How a nanobody was fitted, step by step, to a DUF4189 domain-containing protein

The target is a DUF4189 domain-containing protein from Lysobacter enzymogenes, and the binder is a nanobody, numbered here straight along its chain. The structures and the effects of every change were worked out by computation from modelled interfaces, and none was tested by experiment.

Target sequence: MILRWGAVAGDDDGHWGMSESRRFRLQATREALKRCRENGGKGCRLAQVYGDSCVAIASDSNTASVLARQTREEAISAALKDCAGYAKGGECAIKYSACSQL
Starting nanobody: QVQLQESGGGLVQAGGSLRLSCAASGNIDGIYATGWYRQAPGKEREFVASIIFSRFRNYADSVKGRFTISRDNAKNTVYLQMNSLKPEDTAVYYCAVPDLGYYPGSGGYAYWGQGTQVTVSS

The predicted pose of the binder on its target:
Amino acid sequence: MILRWGAVAGDDDGHWGMSESRRFRLQATREALKRCRENGGKGCRLAQVYGDSCVAIASDSNTASVLARQTREEAISAALKDCAGYAKGGECAIKYSACSQL
Amino acid sequence: QVQLQESGGGLVQAGGSLRLSCAASGNIDGIYATGWYRQAPGKEREFVASIIFSRFRNYADSVKGRFTISRDNAKNTVYLQMNSLKPEDTAVYYCAVPDLGYYPGSGGYAYWGQGTQVTVSS
């Protein structure tokens, strides 16, 4: 049973919306999308939904990775590695990390 | 979970073109990125192209200028247009998407299609 949920939504222009520590998956996804739109996002879509775990966003000017793992450190490492696989020049940096259980 | 279905492979003469499709179905919420990979017999799988959301595209150096990746969000389908094909492009082509949700015990691995064969004759 998953106790807590979070989500990340984003668009093509680097607008992000996040939700953390919600009891319901649907609540988490709705809030992430809403926050993405409130931040100016046009065409926001879910990028990740995660339960009782941690998420990280790694990005550069050309790409982004949004990955969840059991720990924050694992999520950060995974997101940076995945982003670097798509990016030229290795310019990926962490934009956000969080855990669904605080 | 997510199912990916590749199509569009086949036999083509060098210099020819093919368009591969990767159609996603199932629980497709959260699919933000799709990649194409290929594997020739006896070789390691290699990256070909990727698309993030709708406009962030990356290509392997060996295919730049010849291959184009695109996405049709209404159909949940990603395309790989392959022009000026060479015998060296012969491989099984796979599409893949990143993790689509994670919780303890889920594994959190990318989803892969079963692959489609592309054969380029000289």
């Amino acid at each position: 049973m998953i106790l807590r949920w979070g989500a990340v939504a984003g668009d093509d222009d680097g607008h992000w919306g996040m939700s953390e520590s919600r009891r319901f998956r649907l609540q988490a996804t709705r809030e992430a999308l809403k926050r993405c739109r409130e931040n100016g996002g046009k065409g926001c879509r879910l990028a990740q939904v995660y339960g009782d775990s941690c998420v990280a966003i790694a990005s550069d000017s050309n790409t982004a990775s949004v990955l969840a793992r059991q720990t924050r450190e694992e999520a950060i490492s995974a997101a940076l590695k995945d982003c670097a696989g798509y990016a030229k020049g290795g310019e990926c940096a962490i934009k956000y990390s969080a855990c669904s259980q605080l | 979970q997510v199912q990916l279905q590749e199509s569009g492979g086949g036999l083509v003469q060098a210099g020819g073109s093919l368009r591969l499709s990767c159609a996603a179905s199932g629980n497709i919420d959260g699919i933000y990125a799709t990649g194409w990979y290929r594997q020739a017999p006896g070789k390691e799988r290699e990256f070909v192209a990727s698309i993030i959301f709708s406009r962030f595209r990356n290509y392997a150096d060996s295919v730049k200028g010849r291959f184009t990746i695109s996405r049709d969000n209404a159909k949940n389908t990603v395309y790989l247009q392959m022009n000026s094909l060479k015998p060296e492009d012969t491989a099984v082509y796979y599409c893949a998407v990143p993790d689509l949700g994670y919780y303890p015990g889920s594994g959190g691995y990318a989803y892969w299609g079963q692959g489609t064969q592309v054969t380029v004759s000289s």

Step 1 combined D99Y, L100N, Y103Q and P104H, all in CDR3. Per the run, this set appeared to compromise binding severely, so the start remained the running best. There, D99 formed a salt bridge with the target's R69, L100 came near Q48, Y103 lay against I2 and G51, and P104 touched D52. The model could not place the variant reliably, so its new contacts are unknown. One plausible reason is that Q103, polar and without a ring, suited I2 less well than tyrosine.

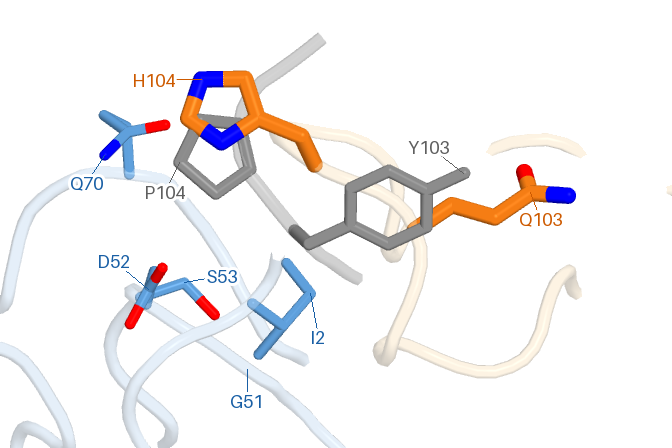
Close-up of Y103Q and P104H near the target's I2, G51, D52, S53 and Q70, with the old side chains gray, the new ones orange and the target blue. Only one of the repeated predictions is pictured each time, with dashes for its possible hydrogen bonds; only those that persist from model to model count as bonds in the text.

Step 2 paired S54K in CDR2 with P98I in CDR3. With both applied, contact with the target was predicted to weaken greatly, and the start was kept. S54 had bonded to the target's D12 through both its backbone and its side chain, while P98 only grazed L67. No dependable placement emerged for the variant. The contacts do not explain the result: a lysine's positive charge should, if anything, suit an acidic neighbor like D12.

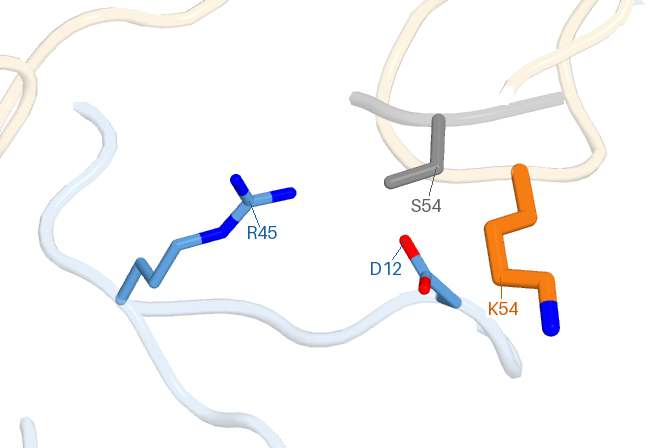
Close-up of S54K, with the target's D12 and R45 drawn.

Step 3 changed two neighbors in CDR2, I52V and F53I. Binding outlook for the pair: likely strongly negative, so neither was carried forward. I52 had rested on the target's T63 and Y86, and F53 on G10, D11, W16 and A47. The variant's own contacts could not be read with confidence. Isoleucine is greasy but has no aromatic ring, which may have made it a poorer partner for W16.

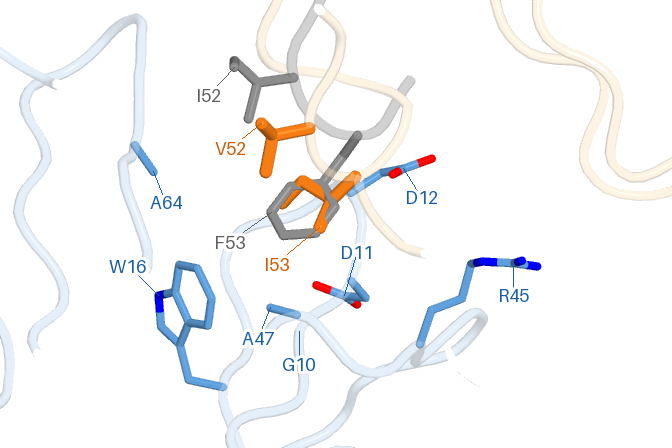
Close-up of I52V and F53I, with the target's G10, D11, D12, W16, R45, A47 and A64 drawn.

Step 4 joined Y32K in CDR1 to S50D in CDR2. Per the run, the pair appeared to compromise binding badly, and the start stayed in place. Y32 had lain against the target's A47, S65 and V66, with its side chain hydrogen-bonded to the backbone of V66; S50 had touched Y86. The new pose was too uncertain to interpret. A likely difficulty is K32's charge, set beside the nonpolar A47 and V66.

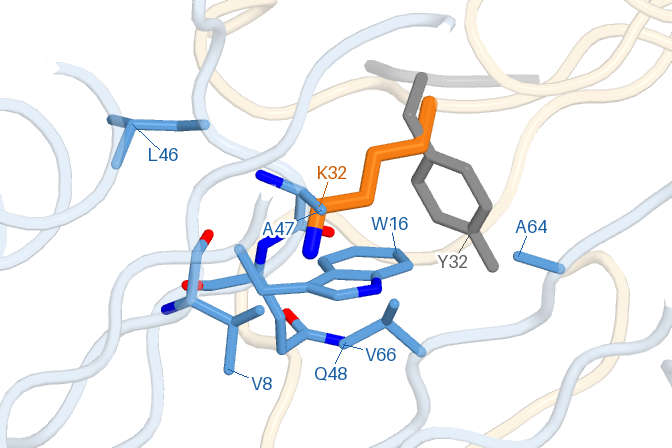
Close-up of Y32K, laid onto the earlier design's pose, with the target's V8, W16, L46, A47, Q48, A64 and V66 drawn.

Step 5 brought together N27K, S54T, D99Q and G108A. With these applied, contact with the target was predicted to weaken greatly, and all four were dropped. N27 had come close to the target's R25 and G108 to R69, both only lightly. S54 had held D12, and D99 had held R69. The replacements had no trustworthy placement. Q99 is uncharged and so could not have kept the salt bridge, but whether that drove the result is unsettled.

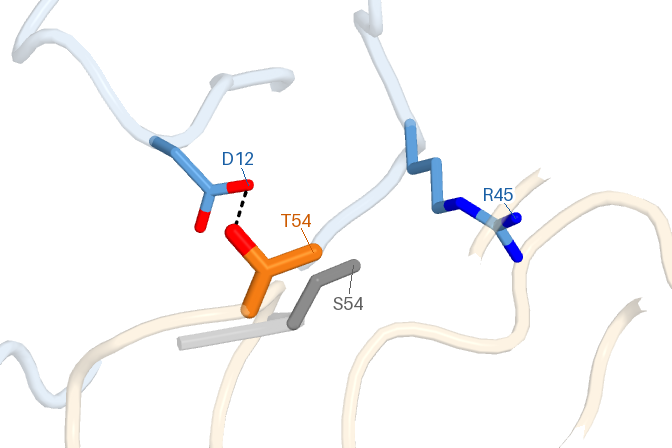
Close-up of S54T, with the target's D12 and R45 drawn.

Step 6 tried N27D, G30A, S50D and F53Y. Binding outlook for the set: likely strongly negative, leaving the start as the running best. G30 had only skimmed the target's L46 and A47, and N27 had skimmed R25. S50 had rested on Y86, and F53 had filled the area around G10, D11, W16 and A47. The variant's arrangement was not resolved. Tyrosine keeps the ring of F53 but adds a polar hydroxyl, which may have fitted less well there.

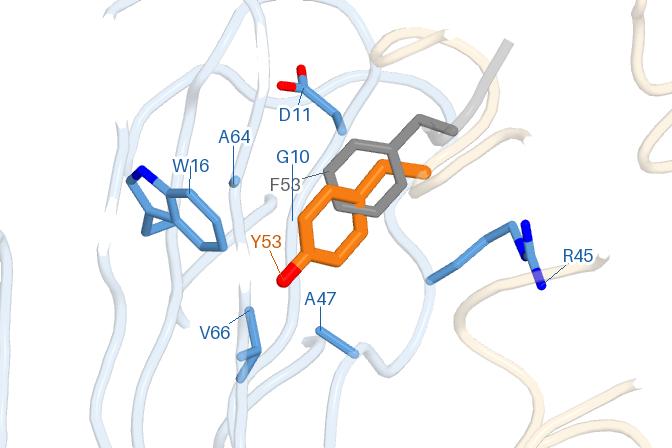
Close-up of F53Y, with the target's G10, D11, W16, R45, A47, A64 and V66 drawn.

Step 7 combined G30H, F53G, S54L and Y102D. Per the run, this set appeared to compromise binding severely, and the start was retained. Y102 had been a busy residue: its backbone paired with the backbones of the target's V49 and G51, its side chain bonded to the backbone of Q70, and it lay against S53, A68, R69 and Q70. What replaced those contacts could not be modelled reliably. The loss of two large aromatic side chains, F53 and Y102, is a reasonable suspect.

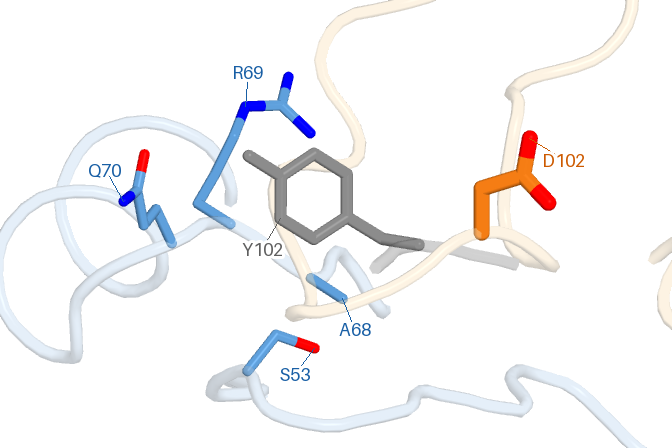
Close-up of Y102D, laid onto the earlier design's pose, with the target's S53, A68, R69 and Q70 drawn.

Step 8 paired Y32L with P104R. With both applied, contact with the target was predicted to weaken greatly, so neither was kept. Y32 had combined contact with the target's A47, S65 and V66 with a side-chain bond to the backbone of V66, and P104 had touched D52. Again the variant had no dependable pose. Leucine is greasy enough for A47 and V66 but cannot form a side-chain hydrogen bond, which may have counted against it.

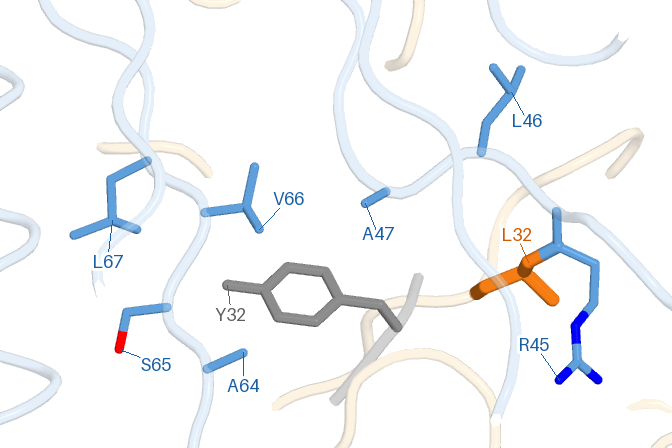
Close-up of Y32L, with the target's R45, L46, A47, A64, S65, V66 and L67 drawn.

Step 9 applied S54A, P98Y, Y102S and Y103G. Binding outlook for the set: likely strongly negative, and the start stood. S54 had bonded to the target's D12, Y102 had bridged V49, G51 and Q70, and Y103 had covered I2 and G51. The new contacts remained unclear. Removing both tyrosine rings probably left much less surface to cover the target here, though the other two substitutions may have contributed.

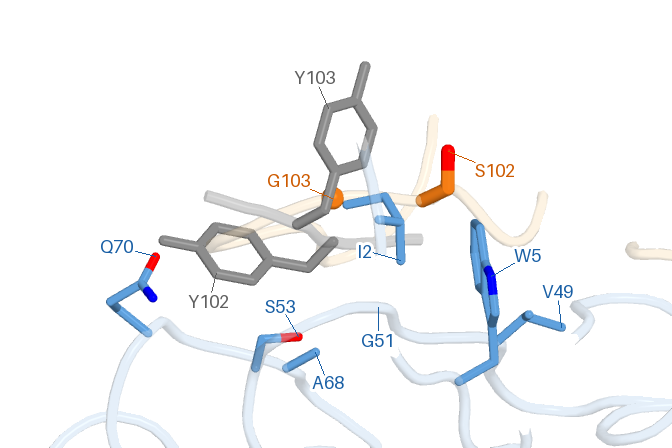
Close-up of Y102S and Y103G, with the target's I2, W5, V49, G51, S53, A68 and Q70 drawn.

Step 10 made two modest swaps in CDR2, S50T and I52M. Per the run, the pair appeared to compromise binding badly, and the start was kept. Both original residues had rested on the target's Y86, and I52 also on T63. The variant could not be placed with confidence. Both replacements are similar in character to what they replaced, and the known contacts do not explain so large a predicted loss.

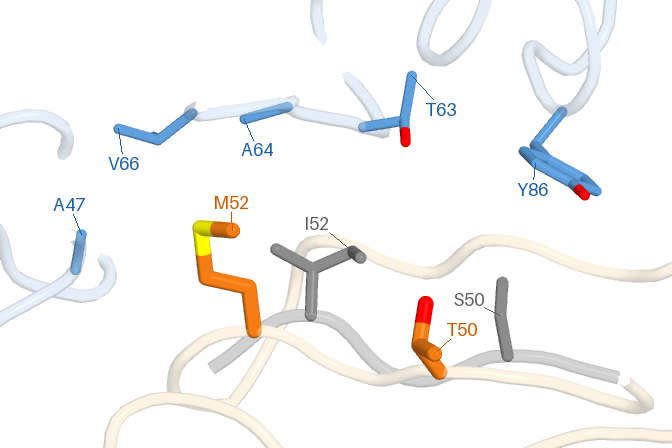
Close-up of S50T and I52M, with the target's A47, T63, A64, V66 and Y86 drawn.

Step 11 combined I52K, L100E, Y102L and Y103F. With these applied, contact with the target was predicted to weaken, and the start was kept. The whole pose shifted. K52 formed a salt bridge with the target's D82, a side-chain bond to S65 and contact with Y86, while E100 made a backbone bond to Q48. F103 moved onto Y86, and F56 reached T63. Against this, L102 lost its predecessor's bonds to V49, G51 and Q70, lying instead on L67 and R69; Y32 left S65, and P104 left D52. Leucine has no hydroxyl to bond to Q70, which may be part of the cost.

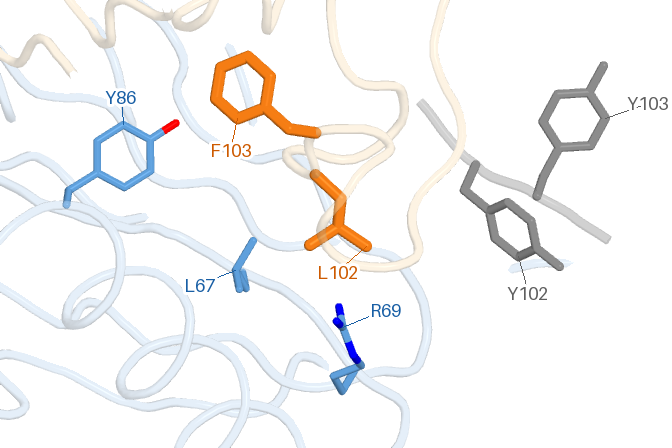
Close-up of Y102L and Y103F, with the old binder laid onto the new pose and the target's L67, R69 and Y86 drawn.

Step 12 brought together S54K, D99E, G101V and G107P. Binding outlook for the set: likely positive, so all four entered the running best. K54 kept the backbone bond to the target's D12 and lay against it. E99 gave up the salt bridge with R69 and only neared Q48. V101 exchanged a backbone bond to Q48 for contact with W5, and position 107 had no steady contact before or after. F53 gained D12, F56 gained T63 and L100 gained L46, while Y32 lost S65, S50 lost Y86 and I52 lost T63. The greasy V101 probably suited W5, but the four effects were not separated.

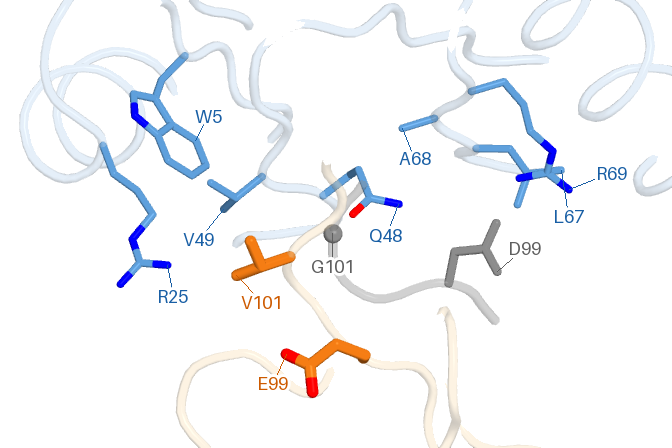
Close-up of D99E and G101V, with the target's W5, R25, Q48, V49, L67, A68 and R69 drawn.

Step 13 tested P98I alone. Per the run, it appeared to compromise binding, and P98 was kept. Neither residue had a steady contact with the target, so any effect was indirect. In the variant, V101 lost its contact with the target's W5, and the binder's K64 came up against K88. Bringing two positive charges together may have been unfavorable.

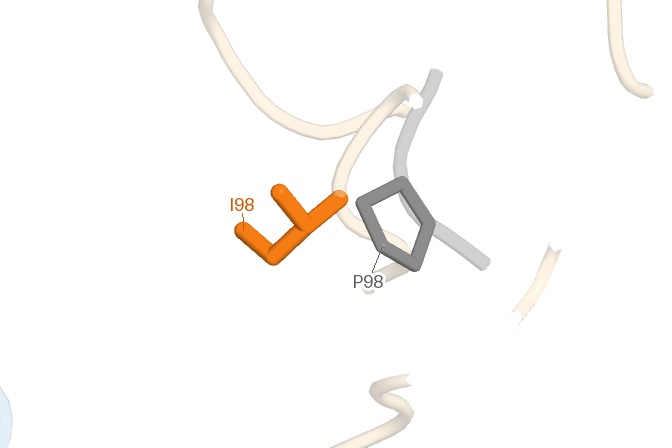
Close-up of P98I, where no target residue is close enough to be drawn.

Step 14 tested F56W alone, in CDR2. With it applied, contact with the target was predicted to strengthen, and W56 joined the running best. F56 had lain against the target's N62, T63 and A64. W56 kept all three and added W16. The larger aromatic surface of tryptophan probably accounts for the extra reach.

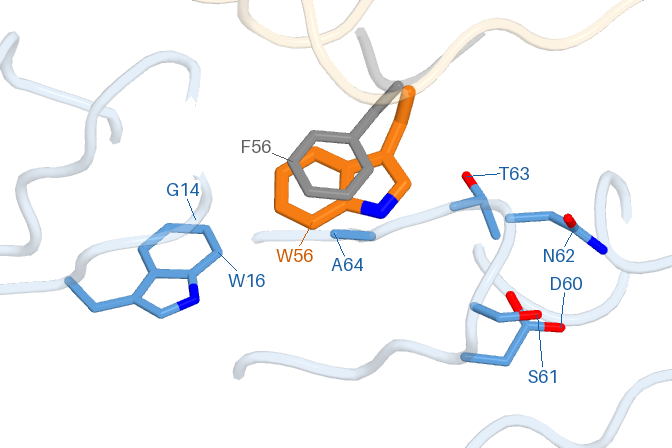
Close-up of F56W, with the target's G14, W16, D60, S61, N62, T63 and A64 drawn.

Step 15 paired F53H with P104R. Binding outlook for the pair: likely strongly negative, and both were dropped. F53 had touched the target's G10, D11, D12, W16 and R45. H53 kept contact only with R45, plus side-chain bonds to the backbones of G10 and R45. R104 gained a salt bridge with D52 but lost P104's contact with Q70. Bonds from Y32 to V66, K54 to D12 and N58 to T63 also disappeared. Histidine's more polar ring was probably a poorer match for W16.

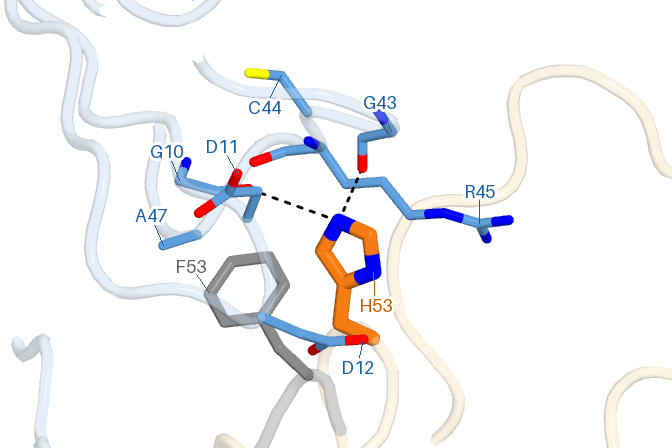
Close-up of F53H, with the target's G10, D11, D12, G43, C44, R45 and A47 drawn.

Step 16 paired Y32H with I52V. Per the run, the pair appeared to boost binding, and both were carried forward. H32 stayed against the target's A47 and moved its side-chain bond from the backbone of V66 to that of A47. V52 settled on A64, which I52 had only skimmed. W56 added contact with G14 and a side-chain bond to the backbone of D60, and N58 bonded to the backbone of Y86. The smaller V52 may have suited A64, though the pair was not separated.

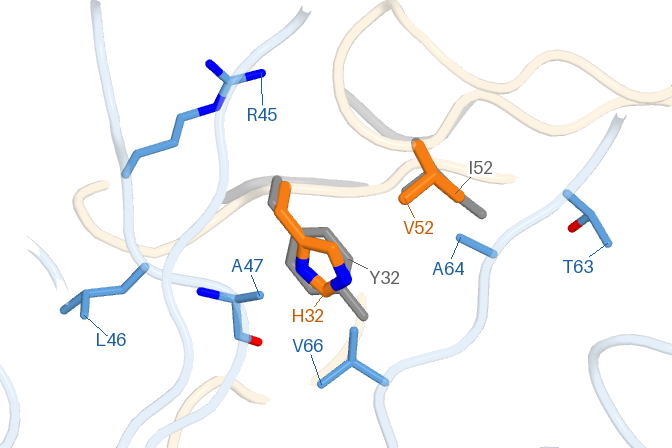
Close-up of Y32H and I52V, with the target's R45, L46, A47, T63, A64 and V66 drawn.

Step 17 tried F53I with W56F. With both applied, contact with the target was predicted to weaken greatly, so F53 and W56 were kept. I53 held the target's G10, D11, D12 and W16 but lost R45 and A47. F56 lost G14, W16 and the bond to D60. R55 lost its backbone pairing with D12, and N58 its bond to Y86. Both replacements offer less aromatic surface, a likely part of the cost.

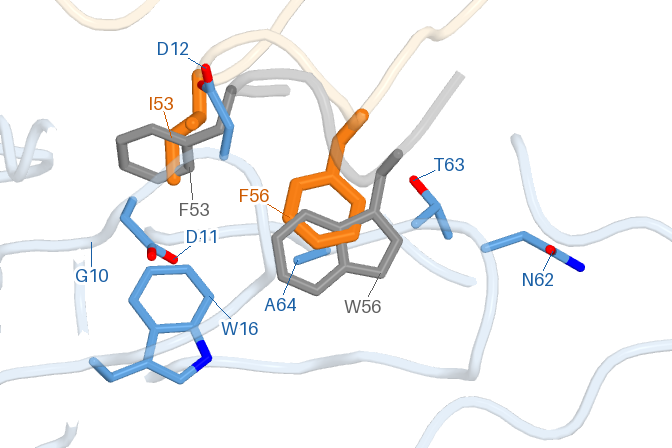
Close-up of F53I and W56F, with the target's G10, D11, D12, W16, N62, T63 and A64 drawn.

Step 18 combined D29Y, G30F, F53L and R55N. Binding outlook for the set: likely strongly negative, and none was kept. Y29 gained contact with the target's L46, and F30 with R45. However, L53 lost W16, R45 and A47. N55 bonded to the backbone of D12 but gave up R55's backbone pairing there, its contacts with D13 and G14, and its side-chain bond to the backbone of S61. W56 also lost G14 and D60. Leucine's lack of a ring may have weakened the fit to W16.

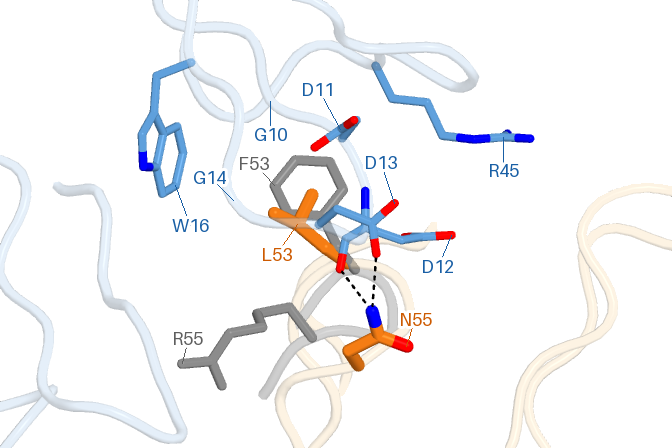
Close-up of F53L and R55N, with the target's G10, D11, D12, D13, G14, W16 and R45 drawn.

Step 19 paired R55I with V101G. Per the run, the pair appeared to compromise binding badly, and the running best was unchanged. I55 touched only the target's D13, losing the bonds to D12 and S61. G101 regained a backbone bond to Q48 but lost W5, while L100 lost A47 and its backbone pairing with V49. Isoleucine has neither the charge to suit D13 nor a group to bond to S61, a probable part of the loss.

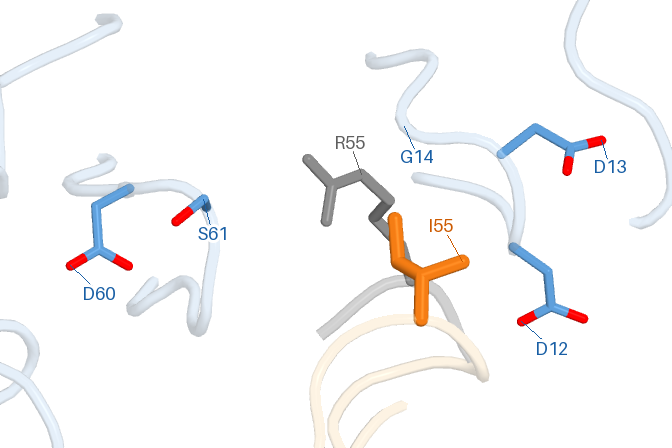
Close-up of R55I, with the target's D12, D13, G14, D60 and S61 drawn.

The overall best was therefore the design from step 16, carrying Y32H, I52V, S54K, F56W, D99E, G101V and G107P. It was predicted to bind far better than the start.

Final sequence: QVQLQESGGGLVQAGGSLRLSCAASGNIDGIHATGWYRQAPGKEREFVASIVFKRWRNYADSVKGRFTISRDNAKNTVYLQMNSLKPEDTAVYYCAVPELVYYPGSPGYAYWGQGTQVTVSS

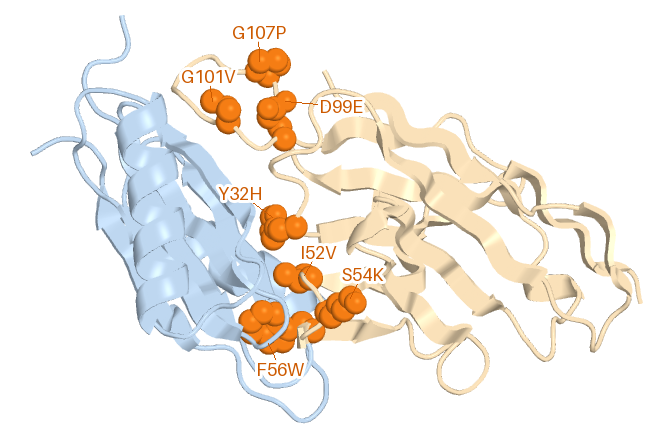
The whole final complex, with the target pale blue, the binder pale orange and the side chains that differ from the start shown as orange spheres.

Taken together, the predictions favor a binder that sets aromatic side chains around the target's W16. Position 56 gives the clearest lesson, because F56W was tested alone: tryptophan was favored over phenylalanine. At position 53, phenylalanine outlasted isoleucine, leucine, tyrosine, histidine and glycine, though always in combinations. Beside them, R55 appears worth keeping for its links to D12, D13, G14 and S61, again without an isolated test. Lysine at 54 was compatible with the acidic D12, but its success depended on its companions.

Near A47 and A64, histidine at 32 and valine at 52 were favored as a pair. Lysine or leucine at 32, and lysine or methionine at 52, appeared only in losing sets. In CDR3, the predictions favor L100 along the strand from L46 to V49, a small greasy V101 against W5, and the tyrosines at 102 and 103 over every replacement tried. P104 also outlasted histidine and arginine, even when arginine gained a salt bridge with D52. P98 is best left alone, since isoleucine there was unfavorable by itself. The main things to avoid are trading away the aromatic residues at 53 and 56, and assuming that one new charged contact will repay a lost network of contacts.